Client: The target is dihydrolipoamide dehydrogenase from Flavobacteriaceae.

Target sequence: MKKIFTLLFASTFLFASCSDDGEVGPQGPPGEDGLGAIPAIFEVESDFVYDSGADYWTTDLITFENFTNFETYETDVVLVYRLDAVGEYNDGPVDEWSLLPQNFFTTEGTIQYVFNHTFVDAEIFIDGNYTLNNLDPGFTDGQIFRIVIIPGDVYSSSNFDENNLGSVMKEFNLNVSDIKMAN

Starting minibinder: QRKFAGFDDQKASFDPDTNLLTITLTKDGKETTYIVDVLENGTPLDDDTYRVIVEDEDGNKFTFIVNLAALTV

Co-folded model of the target and the binder:
């Protein structure tokens, strides 16, 4: 008696899972106008706001539609890079970008830049192992991020170093001129 | 979705005589220690500031930003 009811309940869940023919399931053909699954890169400058209840810092939602006219999908891969500093090289300054999650050892403890995303937005956080209410503005103010959105099938079939933003941009033929800024 | 706050503790120290950075990560009461030659294996970002990547035995990579002056006692 009890096992039969459990099996019926599990079967109902499987049918609910099989309802994947929703409005997102079938992909339209890639458009001749450059619509469809192509990589994109955005740049955003963010200030973090302290959440005293949670003891972390967060950005506003970064909505992908504010940067581009193409659709994004649940199967897309999202990579987030933070500008560390203008590096010094023999030929002059060079930007250094670090893939999130990014950790820092401070004199008070450790902090981490992390992010959440959906298929349409992202949110970036600073979390740590100590009370962050007095975190230096160098961590919280004017932080620059690059967000790369890559179709899942393109990501899986490509060979590149995701820890190196230059490698990612070369693999997907993204130039600095292709970087979209917030409206 | 991504998080690296999965350790119970994270500590670092720097020895300027040897140029060795020691990173100690604690998870479930176990400590794992990574020793890095910062000048050889670190990426310089700013005065005394370096990016260091460590890799565990399973191939998981952990990226740390360290200021060597702040870690020197």
């Amino acid at each position: 008696m009890k096992k039969i009811f459990t099996l019926l309940f599990a079967s109902t869940f499987l049918f609910a899972s099989c309802s994947d023919d929703g409005e997102v399931g079938p992909q339209g053909p890639p458009g001749e106008d450059g619509l469809g699954a192509i990589p994109a890169i955005f740049e955003v400058e963010s200030d973090f706001v302290y959440d005293s209840g949670a003891d972390y810092w967060t950005t506003d939602l970064i909505t992908f539609e504010n940067f581009t006219n193409f659709e994004t999908y649940e199967t897309d891969v999202v990579l987030v890079y933070r500008l560390d500093a203008v590096g010094e090289y023999n030929d002059g300054p060079v930007d250094e970008w670090s893939l999130l999650p990014q950790n820092f050892f401070t004199t008070e403890g450790t902090i981490q830049y992390v992010f959440n995303h959906t298929f349409v937005d992202a949110e970036i956080f600073i979390d740590g192992n100590y009370t962050l209410n007095n975190l230096d503005p160098g961590f919280t103010d004017g932080q620059i991020f690059r967000i790369v959105i890559i179709p899942g099938d393109v990501y899986s079939s490509s060979n590149f170093d995701e820890n190196n933003l230059g490698s990612v941009m070369k693999e997907f033929n993204l130039n600095v001129s292709d970087i979209k800024m917030a409206n | 979705q991504r998080k690296f706050a999965g350790f119970d503790d994270q500590k670092a120290s720097f020895d300027p005589d040897t140029n060795l950075l020691t990173i100690t990560l604690t998870k479930d009461g176990k400590e794992t220690t990574y020793i890095v030659d910062v000048l050889e294996n670190g990426t310089p970002l700013d005065d005394d500031t370096y990016r260091v990547i460590v890799e565990d035995e399973d191939g998981n990579k952990f990226t740390f930003i360290v200021n060597l002056a702040a870690l020197t006692v």

Consultant: All structures and outcomes here come from computation, and none from experiment.

Client: What comes of I to F at position 65? In binder strand 6, I65 rests against target Q102 and F104 and forms backbone hydrogen bonds with N103 and F105.

Consultant: The mutant ranks about level with the starting design, which remains the incumbent. In a shifted pose, the ring also reaches target S98, but the backbone bond to F105 disappears. Gain and loss may cancel.

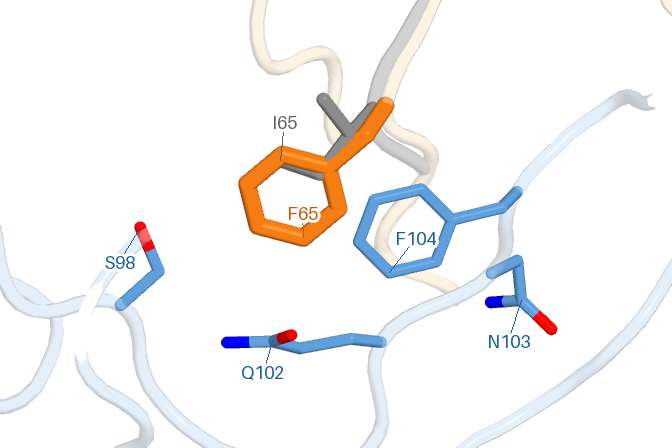
I to F at position 65, with the old side chain gray, the new one orange, and target S98, Q102, N103 and F104 blue. In every panel, a dashed line is a polar contact in that particular model; some don't hold up in repeat predictions, and the text doesn't count them.

Client: And F to R at position 64? This neighboring strand residue lies against target N103 and F105.

Consultant: That is expected to reduce affinity. No reliable binding arrangement emerges, plausibly because a charged side chain is a poor substitute for an aromatic ring against the nonpolar F105.

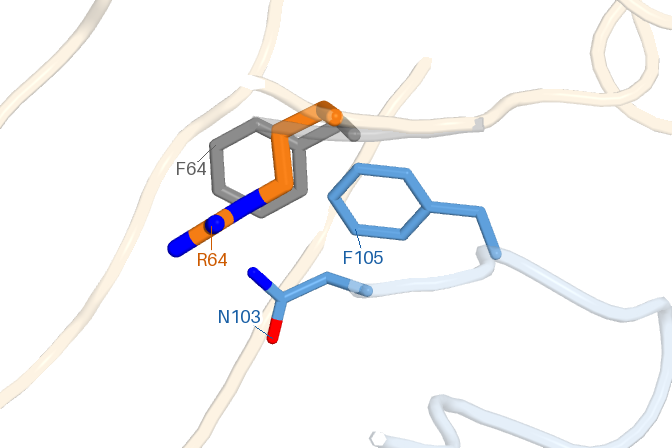
F to R at position 64, with target N103 and F105.

Client: Binder R51, in strand 5, forms salt bridges with target D84 and E96 and a hydrogen bond with S98. What about R to T at position 51?

Consultant: It ranks worse, and the binder's placement becomes uncertain. Threonine is short and neutral, so it presumably cannot replace arginine's long, positively charged reach toward those acids.

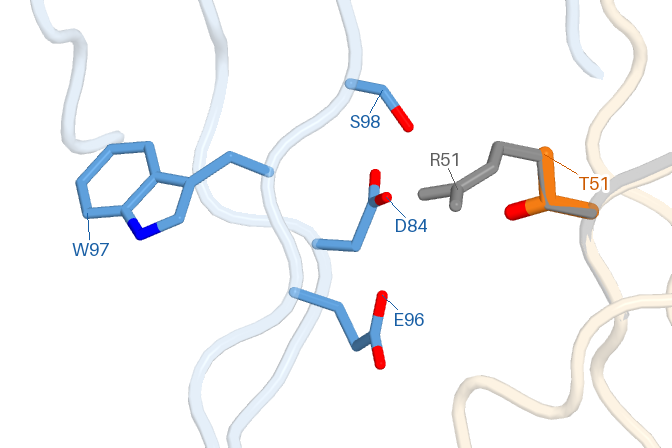
R to T at position 51, with target D84, E96, W97 and S98.

Client: Binder L45, in strand 4, also touches target D84 and E96. How does L to M at position 45 fare?

Consultant: It is inferior by the score. Without a dependable pose, the cause is unclear. Methionine is still hydrophobic, but its flexible chain may offer a less defined packing surface.

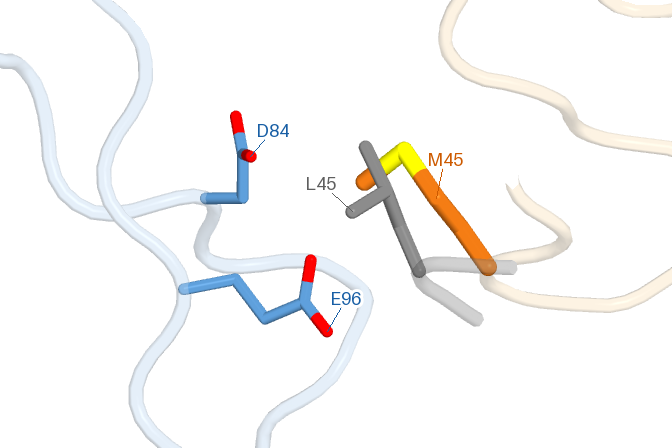
L to M at position 45, with target D84 and E96.

Client: What about Q to M at position 1, a binder loop residue with no persistent target contact?

Consultant: The ranking is essentially unchanged, so the incumbent stays. The pose moves and methionine grazes target N116 and H117, probably too lightly to matter.

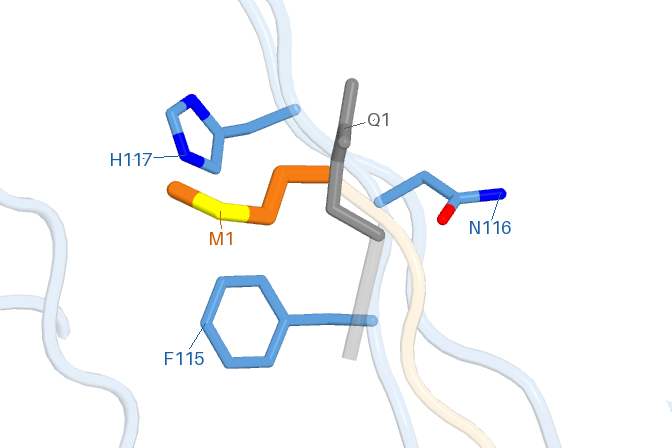
Q to M at position 1, with target F115, N116 and H117.

Client: In strand 6, binder T63 hydrogen bonds with target N103, including backbone to backbone. What does T to R at position 63 do?

Consultant: It is predicted to destabilize the complex, leaving no trustworthy pose. Although arginine has the same backbone atoms, threonine's branched side chain favors an extended strand, which may support that pairing.

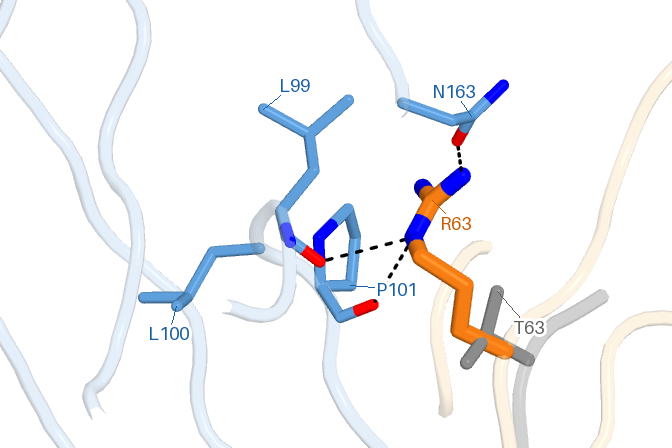
T to R at position 63, with target L99, L100, P101 and N163.

Client: And A to L at position 12, where binder strand 1 meets target F105?

Consultant: This mutant ranks worse and cannot be placed with confidence. Alanine's small methyl group may leave room for the target's ring, whereas leucine could crowd it.

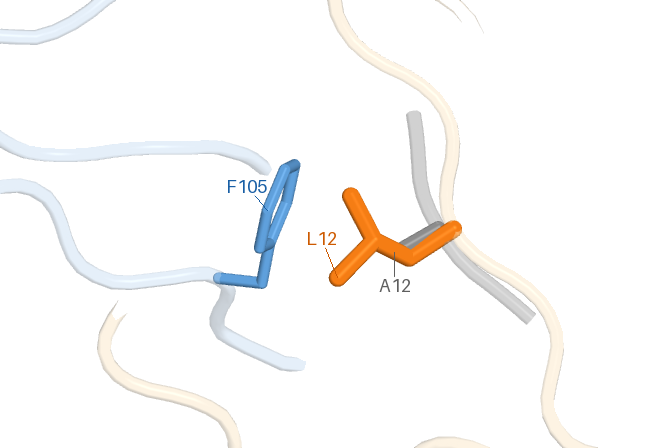
A to L at position 12, with target F105.

Client: Binder loop residue F4 leans on target Q112. What follows from F to K at position 4?

Consultant: It roughly ties with the incumbent and is not kept. The binder shifts so that lysine meets target N116, while binder R2 gains contact with target T118 and a salt bridge with D121. These may offset the lost ring and a lost backbone hydrogen bond from binder A5 to target Q112.

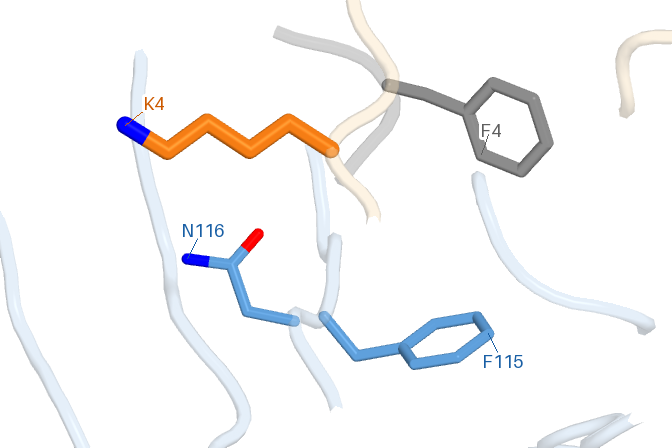
F to K at position 4, with target F115 and N116.

Client: How about L to A at position 45, shortening the leucine that sits against target D84 and E96?

Consultant: The replacement is expected to reduce affinity. No convincing pose is available, but alanine likely falls short of the surface that leucine covers.

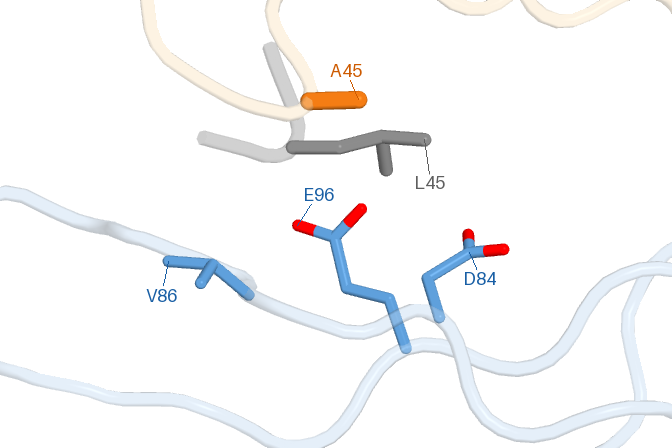
L to A at position 45, with target D84, V86 and E96.

Client: What of E in the pairing strand, with I to E at position 65? The isoleucine's packing partners are target Q102 and F104.

Consultant: The mutant is inferior by the score, with its binding geometry unresolved. Glutamate probably sacrifices nonpolar contact with F104, and its charge may be unwelcome near target D84.

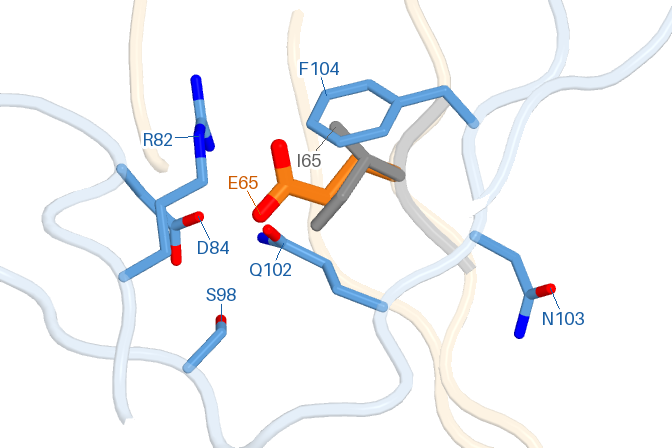
I to E at position 65, with target R82, D84, S98, Q102, N103 and F104.

Client: And L to F at position 45, again replacing the leucine against target D84 and E96?

Consultant: It ranks about the same, leaving the incumbent in place. As the pose shifts, the ring keeps D84 but loses E96. Binder A70 picks up target T107, while binder I23 leaves target F105. Taken with methionine and alanine, this suggests the position needs hydrophobic bulk with a fairly firm shape.

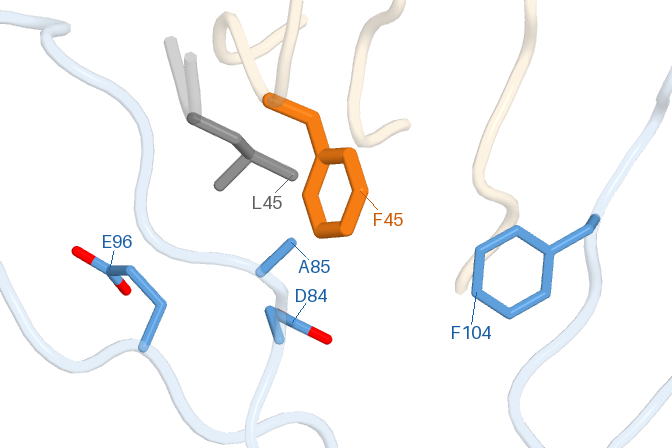
L to F at position 45, with target D84, A85, E96 and F104.

Client: Binder loop residue A5 makes a backbone hydrogen bond to target Q112. What happens with A to Y at position 5?

Consultant: It ranks better and becomes the incumbent. Tyrosine only brushes target Q112 and V114, and in the shifted pose target F105 loses both its contact with binder I23 and its backbone bond with binder I65. These contacts do not explain the gain.

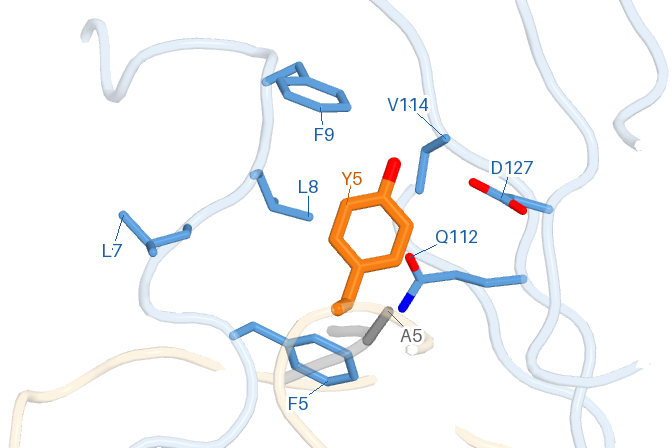
A to Y at position 5, with target residues including Q112, V114 and D127.

Client: With Y5 in place, what about Q to L at position 10? This strand 1 glutamine touches target F105 and T110 and hydrogen bonds to T110 and N129.

Consultant: Predicted affinity hardly changes, so glutamine stays. Leucine contacts target N103 and T110, with backbone hydrogen bonds to T110 and N129. The pose adjusts, and binder I23, I65 and L71 regain their interactions with target F105, but binder R51 loses a hydrogen bond to the backbone of target W97. The exchange seems roughly even.

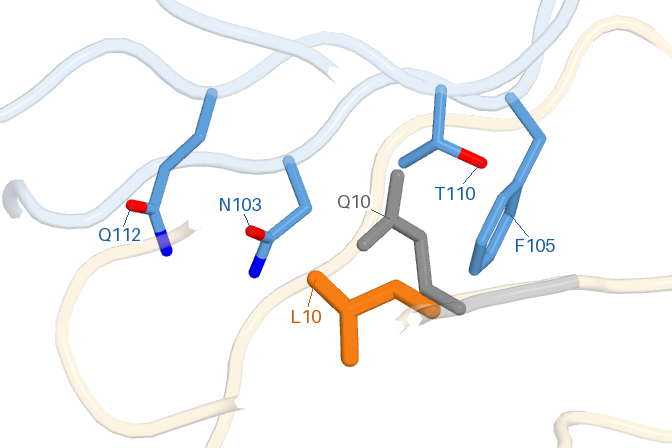
Q to L at position 10, with target N103, F105, T110 and Q112.

Client: And Q to M at position 10, replacing that same glutamine beside target F105, T110 and N129?

Consultant: This is predicted to stabilize the complex, and M10 joins Y5 in the incumbent. Methionine lies against target N103, T110 and Q112, with a backbone hydrogen bond to T110. The pose shifts and the same F105 interactions return, though binder R2 loses a salt bridge with target D127. Since leucine also restores those interactions, methionine's advantage may lie in reaching Q112 or in preserving the bond to W97.

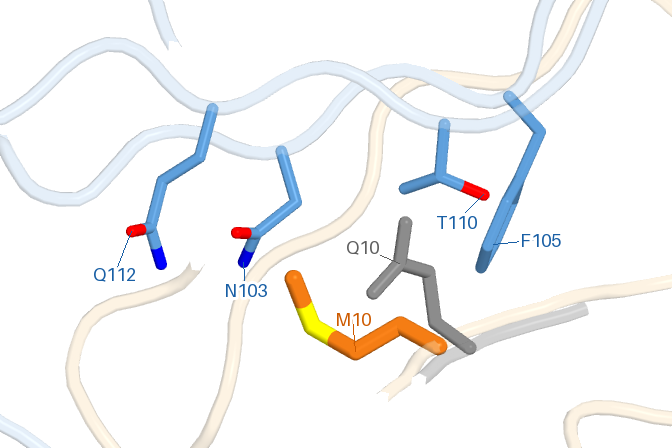
Q to M at position 10, with target N103, F105, T110 and Q112.

Client: In this incumbent, binder loop residue A70 touches target T107. How does A to D at position 70 compare?

Consultant: It is superior by the score and is carried forward. Aspartate still touches T107, while the pose shifts and binder L71 leaves target F105. A charged group might suit a partly exposed loop, but the contacts offer no clear explanation.

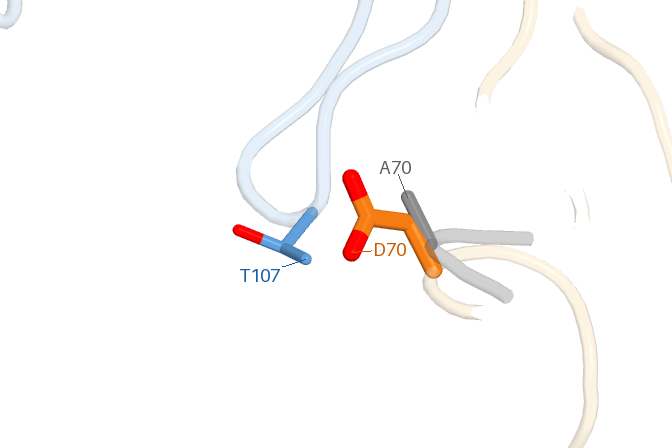
A to D at position 70, with target T107.

Client: Which design is best overall?

Consultant: The one combining A to Y at position 5, Q to M at position 10 and A to D at position 70. It ranks far better than the start, and its interface is confidently predicted.

Its sequence is: QRKFYGFDDMKASFDPDTNLLTITLTKDGKETTYIVDVLENGTPLDDDTYRVIVEDEDGNKFTFIVNLADLTV

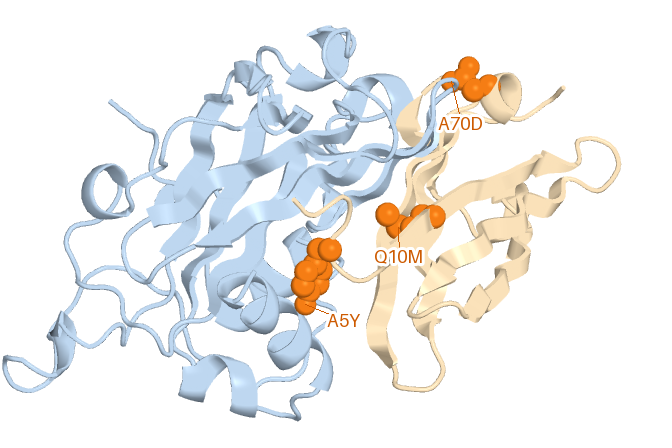
The whole final complex, with the target pale blue, the binder pale orange and the side chains that differ from the start as orange spheres.

Client: What does this target want from a binder?

Consultant: The predictions favor a strand that pairs with the backbone of target N103 and F105 through binder T63 and I65. Around target F105, they favor aromatic F64, nonpolar I23 and small A12 on the binder. The target's acidic D84 and E96 are best met by positive R51, with leucine or phenylalanine at binder position 45. Phenylalanine is also tolerated at 65.

The predicted gains come from around that core: tyrosine at 5, whose backbone bonds to target Q112 in the final model, methionine at 10 against target N103 and T110, and aspartate at 70 beside target T107. Binder positions 1 and 4 tolerate the replacements tried. The predictions favor avoiding arginine at 63 or 64, glutamate at 65, extra bulk at 12, a short neutral residue at 51, and a small or very flexible side chain at 45.